User: The conserved serine that carries acyl carrier protein's phosphopantetheine arm lies at the site I'm looking at. My target is a fungal version of that protein, and my binder is a 90-residue minibinder.

Target: MFRLALRAAPRYVRPVAVPRAMAVRAYSAASLTKEDVTSRVLDVLKSFEKVDASKLAPTSEFTADLGLDSLDAVEVVMAIEEEFAIEIPDAEADAIDSVDKAIEYVIKTPEAH

Starting binder: SIRDIVKKFKAFRAFLSNPDAEPTFEDVMDDLRFLMNELIDELERNGISGDIVIRIYEEARRRGREENLREVVKEAMREAQKYAIKKLLQ

Co-folded model of the target and the binder:
């Protein structure tokens, strides 16, 4: 078994996790309403091909109601980070397993916009 | 961390889905190897064997010669990521 062969240098060094996109600190979370956050979180979920929009509601659980597997759930949380320009620590990201928990986290996060 | 690695996998999946990209078989497999090694390193840093990830890579290389390479690689990436998430995040 040759793990070193799996470490051969890649020819495409893709830009990895980018620094936070951005620098526009002037926009603050104070402008977010619960309705706005709810709508945007639901739209993020609709972008996933597996998600049946007829089953999508603010109370939907990612696995039980939407049929998302463990990778899908991680990717949903990452998509929410991108949508609201925030970084969610791993321990807190693991607890976000439903639409309403994602909404709650974003609302409580001051830098979200 | 596992989430940082998942972000790199997502970027590579987007590259593979770009119809304008024309990578060779070896270019794709070299990039996949790099990403699989990142998963293996994270697993082993946490006391978990990376051998399953190696097997997923070798099967993808074998299948990719005769099947749709982009789809085979995307499947391999998903399998390896799900395994690592299960082991590292319980």
């Amino acid at each position: 078994m040759f793990r070193l062969a799996l470490r051969a240098a890649p020819r495409y060094v893709r830009p990895v996790a980018v620094p936070r996109a951005m620098a526009v600190r002037a926009y603050s979370a104070a402008s977010l309403t619960k309705e706005d956050v709810t709508s945007r979180v639901l739209d993020v979920l609709k972008s996933f091909e597996k998600v049946d929009a007829s089953k999508l509601a603010p109370t939907s659980e990612f696995t039980a109601d939407l049929g998302l597997d463990s990778l899908d759930a991680v990717e949903v949380v990452m998509a929410i980070e991108e949508e609201f320009a925030i970084e969610i620590p791993d321990a807190e990201a693991d607890a976000i397993d439903s639409v309403d928990k994602a909404i709650e986290y974003v609302i409580k996060t001051p830098e979200a916009h | 961390s596992i989430r940082d690695i998942v972000k790199k996998f997502k970027a590579f999946r987007a590259f593979l889905s770009n119809p304008d990209a024309e990578p060779t078989f070896e270019d794709v497999m070299d990039d996949l190897r790099f990403l699989m090694n990142e998963l293996i390193d994270e697993l082993e840093r946490n006391g978990i064997s990376g051998d399953i990830v190696i097997r997923i890579y070798e099967e993808a290389r074998r299948r990719g010669r005769e099947e749709n390479l982009r789809e085979v690689v995307k499947e391999a990436m998903r399998e390896a990521q799900k395994y690592a998430i299960k082991k590292l995040l319980q």

Model: That serine is target S70, which begins a helix rich in acidic and hydrophobic side chains. All structures and binding outcomes here are computational estimates, and none has been measured.

User: Does K10R in the binder disrupt association?

Model: No, predicted association improves, and this variant becomes the working design. In helix 1, the lysine has no lasting target contact, whereas arginine lies against target M78 and forms a salt bridge with E82. Its broad charged tip probably suits this acidic surface.

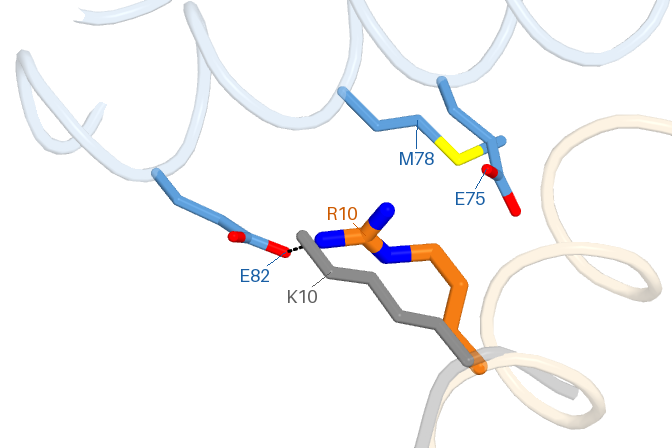
K10R, with the old side chain gray, the new one orange, and target E75, M78 and E82 blue. These views use one predicted model apiece and draw its polar contacts as dashes; the text counts only contacts that most of the models share.

User: Does binding survive K7R intact?

Model: Yes, and it is predicted to improve greatly, so K7R joins the working design. Both side chains reach from helix 1 to touch target M78 and pair with E81, so the contacts alone don't explain the gain.

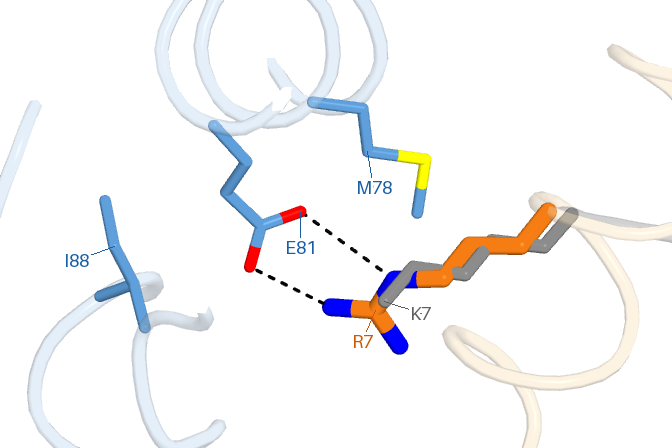
K7R beside target M78, E81 and I88.

User: Would A11Y be worth keeping?

Model: Not especially; modelled binding barely changes. Unlike alanine, this helix 1 tyrosine rests against target Y12 and R14 and hydrogen-bonds to the latter, without evident benefit.

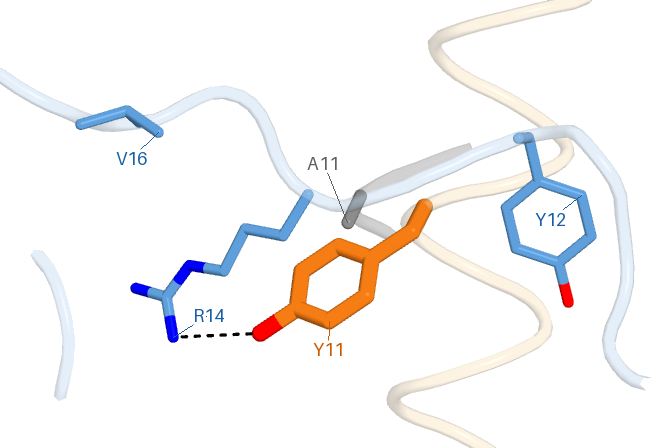
A11Y with target Y12, R14 and V16.

User: Does R3M give better affinity than the working design has?

Model: No, far poorer predicted affinity. Binder R3, in helix 1, nestles against target M78, D90 and A93 and forms a salt bridge with D94. With uncharged methionine, no reliable bound arrangement emerges.

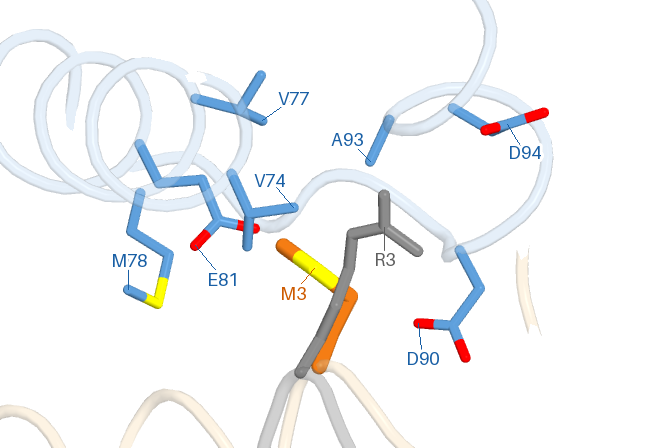
R3M with target residues including M78, D90, A93 and D94.

User: Does T24S disrupt association?

Model: No, computed association is essentially unaffected. Neither side chain at this loop position steadily engages the target, though some contacts change elsewhere.

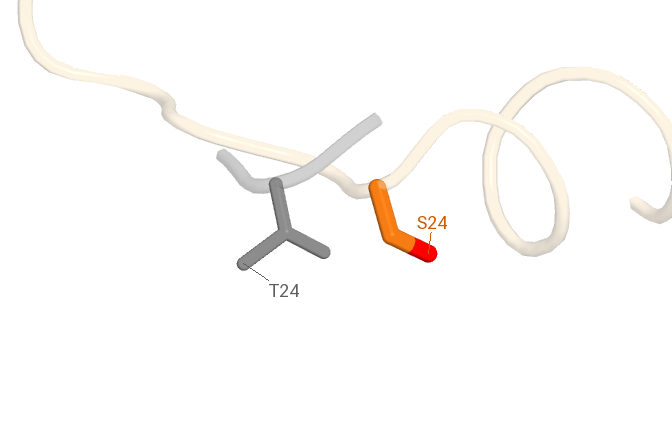
T24S, with no target residue near enough to draw.

User: Does binding come through I85T intact?

Model: No, it is predicted to weaken sharply. In helix 4, isoleucine covers target S70, L71 and V74. Threonine loses the V74 contact and hydrogen-bonds to the L71 backbone, apparently poor compensation for placing a polar group on a hydrophobic patch.

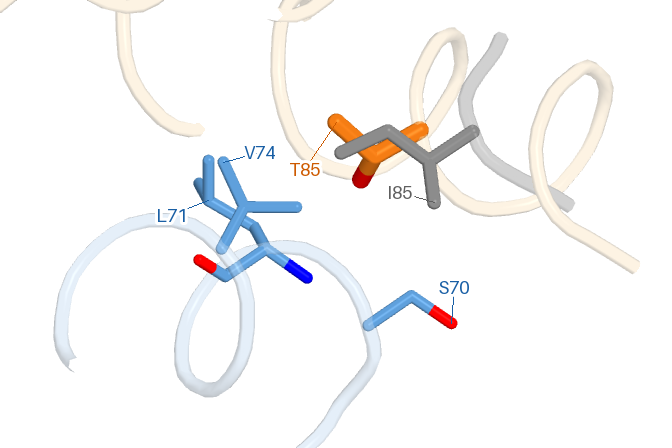
I85T against target S70, L71 and V74.

User: Is K86D worth adopting?

Model: Yes, predicted binding improves, and the working design takes it on. The helix 4 lysine has no stable partner, while aspartate hydrogen-bonds to target S70. That may outweigh binder K82 losing its salt bridge to target D69 and its contact with L71.

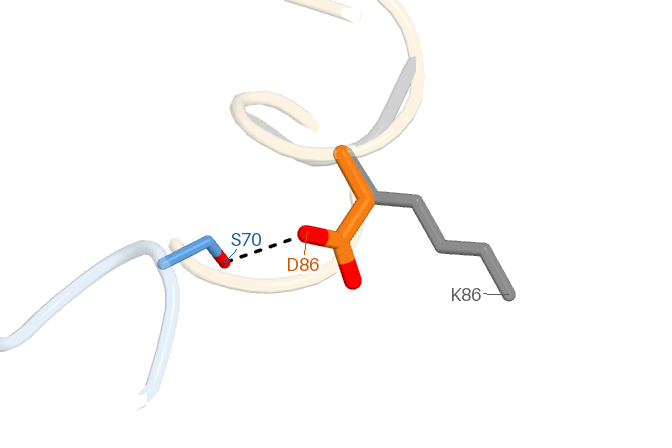
K86D near target S70, with the old binder overlaid on the new pose.

User: Does K82F raise affinity over the working design?

Model: No, expected affinity is poorer. Both side chains touch target D69 from helix 4, but binder D86 loses its hydrogen bond to target S70. Removing a positive charge beside an aspartate may also hurt.

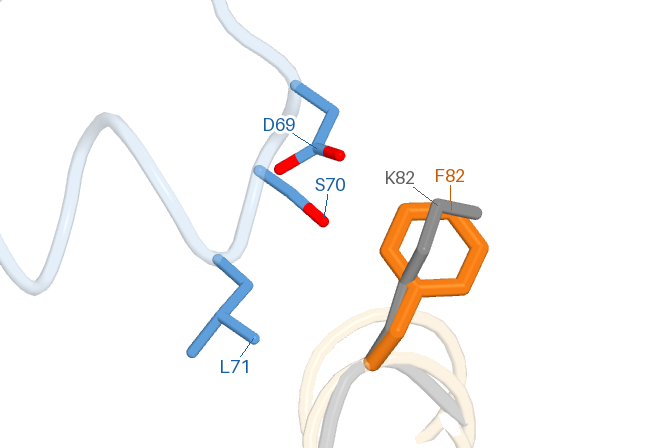
K82F near target D69, S70 and L71, with the old binder overlaid on the new pose.

User: Is association disrupted by R3S?

Model: Yes, severely in the prediction, which cannot place the binder with confidence. Serine presumably lacks the reach and charge to replace arginine's packing and its bridge to target D94.

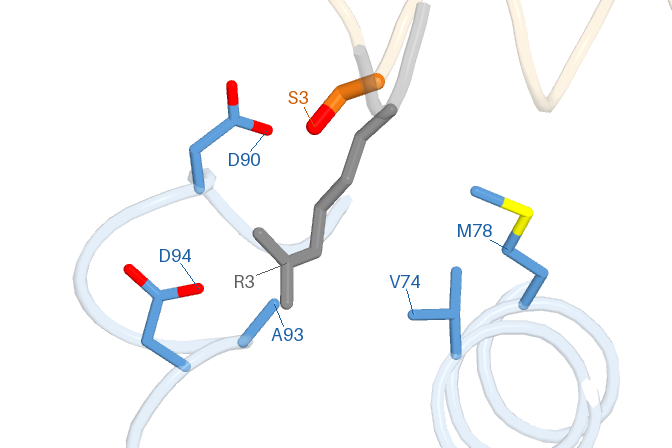
R3S overlaid on the earlier pose, near target M78, D90 and D94.

User: Does binding survive R3V?

Model: No, modelled binding weakens greatly. Valine only grazes target M78 and D90, and the D94 bridge is gone. The binder shifts, and its R10 separates from target E75.

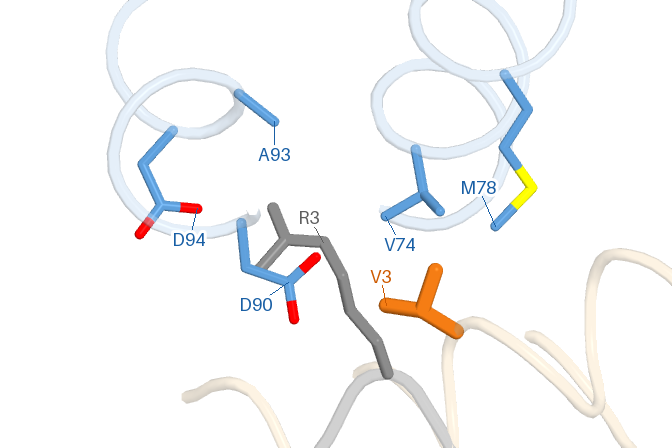
R3V with target V74, M78, D90, A93 and D94.

User: Would D31R earn a place?

Model: Not especially; predicted binding hardly moves. The helix 2 aspartate holds no steady contact, and arginine leans on target Y12 to no apparent advantage.

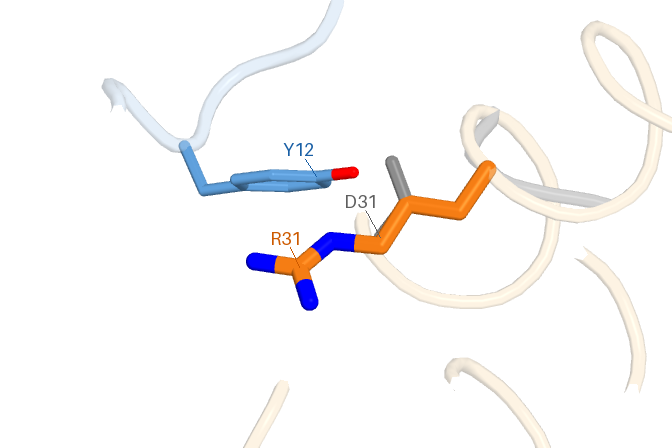
D31R beside target Y12, with the old binder overlaid on the new pose.

User: Does I85V beat the working design's affinity?

Model: No, computed affinity is about equal. Valine keeps target S70 and L71 but loses V74, as the similarly sized threonine does. This suggests that threonine's penalty comes mainly from its polarity.

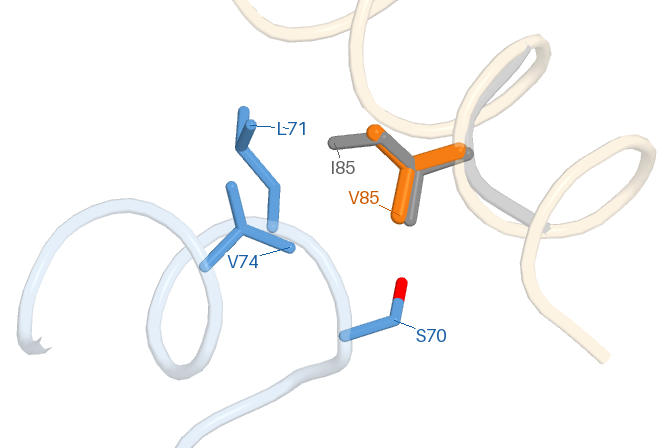
I85V near target S70, L71 and V74, with the old binder overlaid on the new pose.

User: Does R3I disrupt association?

Model: Yes, predicted association suffers, though less than with methionine, serine or valine. Isoleucine packs against target V74 and D90 but gives up M78, A93 and the D94 bridge. Binder R10 also loses target E75.

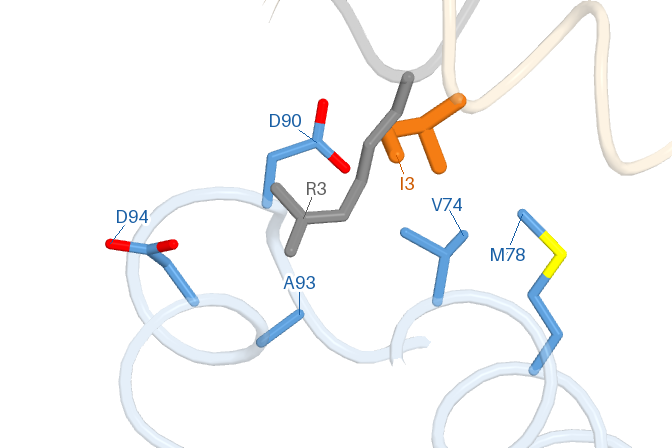
R3I among target V74, M78, D90, A93 and D94.

User: Does binding stay intact with D27E?

Model: Yes, it is modelled as intact. This helix 2 mutation preserves the charge, and neither side chain has a consistent target partner.

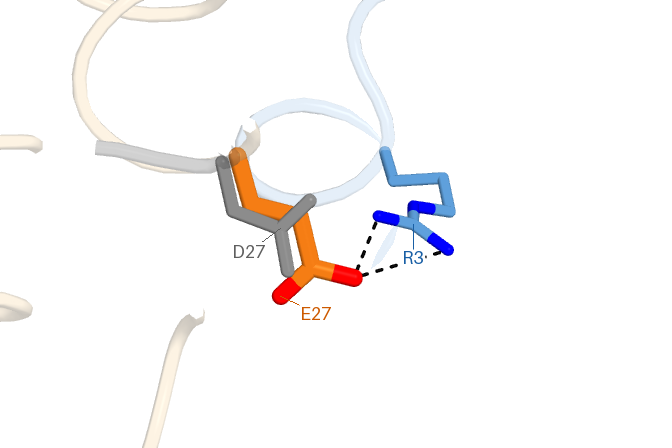
D27E near target R3.

User: Would reverting with R10K be worthwhile?

Model: No, predicted binding declines. In the working design, binder R10 bridges target E75 and E82 while touching M78. Lysine retains E82 and M78 but misses E75, which supports a role for arginine's wider tip.

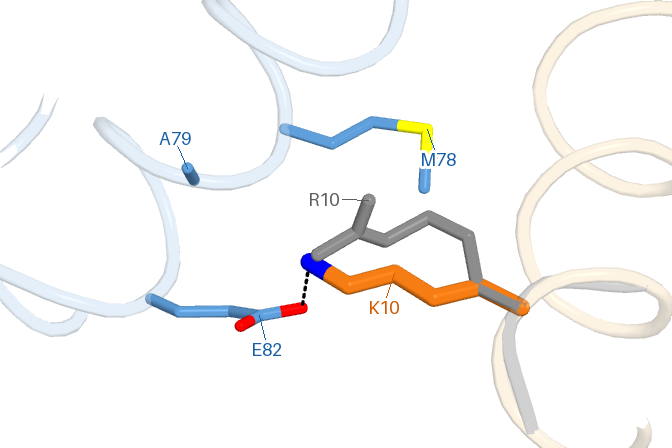
R10K near target M78, A79 and E82, with the old binder overlaid on the new pose.

User: Does E71L offer better affinity than the working design?

Model: No, expected affinity is much the same. Neither glutamate nor leucine maintains a target contact from this part of helix 4.

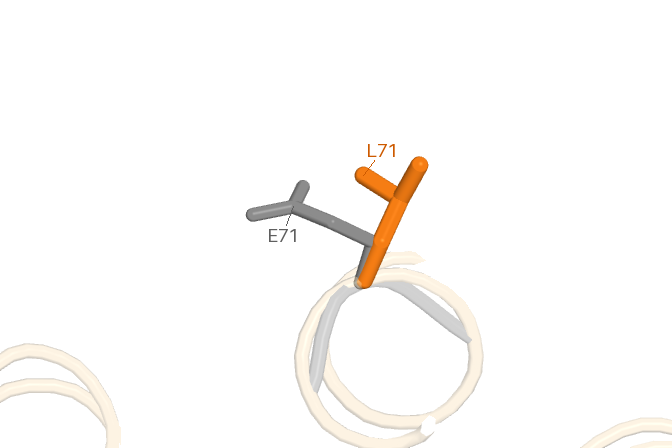
E71L, with the old binder overlaid on the new pose and no target residue nearby.

User: Does R3L interfere with association?

Model: Yes, predicted association is badly disrupted. Leucine touches target V74 and D90 but cannot replace the D94 bridge. Binder D4 also ends up near target E87 and D90, where repulsion may explain why leucine fares worse than isoleucine.

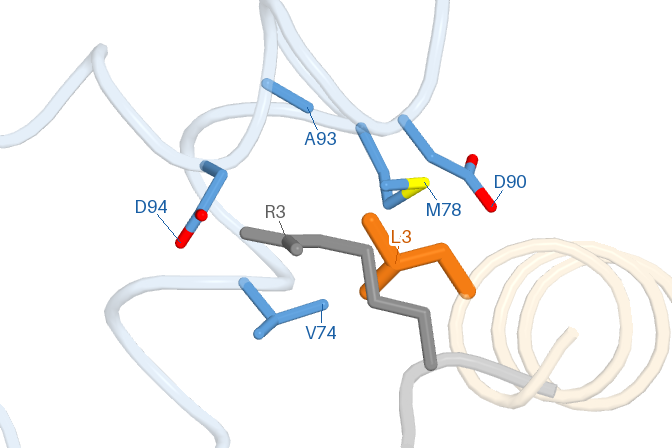
R3L alongside target V74, M78, D90, A93 and D94.

User: Does binding survive R78N intact?

Model: No, computed binding weakens. From helix 4, arginine pairs with target D69 and D72, despite the like charge of target K50 nearby. Asparagine keeps the contact with target L71 but loses those salt bridges, the likely cost.

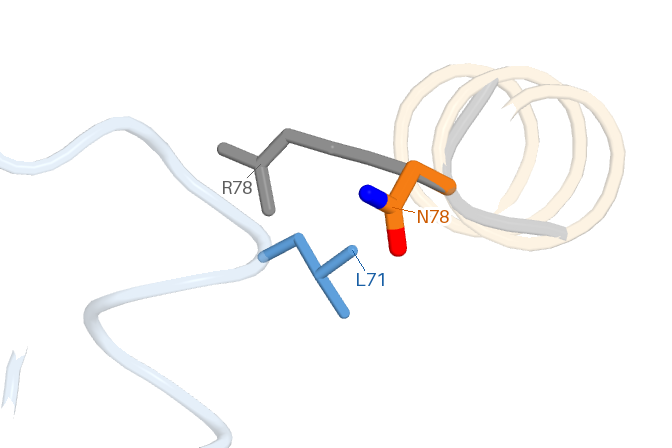
R78N beside target L71, with the old binder overlaid on the new pose.

User: Which design ranks best overall?

Model: The one carrying K7R+K10R+K86D, which is predicted to bind far better than the start and has a confidently modelled interface.

Its sequence: SIRDIVRKFRAFRAFLSNPDAEPTFEDVMDDLRFLMNELIDELERNGISGDIVIRIYEEARRRGREENLREVVKEAMREAQKYAIDKLLQ

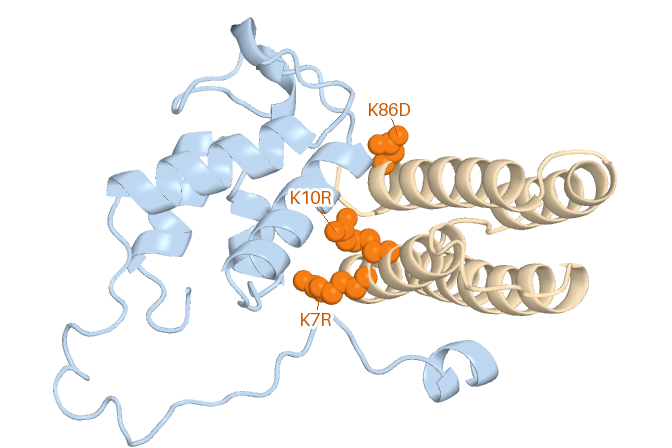
The final complex, with the target pale blue, the binder pale orange, and K7R+K10R+K86D as orange spheres.

User: What does this target want from a binder?

Model: The predictions favor arginines along helix 1 that pack around target M78 while reaching its acidic neighbors. Binder R3 pairs with target D94, binder R7 with target E81, and binder R10 with target E75 and E82. Lysine does less well at binder positions 7 and 10, and every uncharged replacement tried at position 3 loses ground.

On helix 4, they favor arginine at 78 for target D69 and D72, lysine over phenylalanine at 82, and aspartate at 86 for target S70. Binder position 85 suits a hydrophobic side chain, isoleucine or valine, against target L71. The mutations tried at binder positions 11, 24, 27, 31 and 71 make little difference, even when they add contacts. Above all, the predictions argue against giving up the interface arginines or putting polar threonine on the target's L71 patch.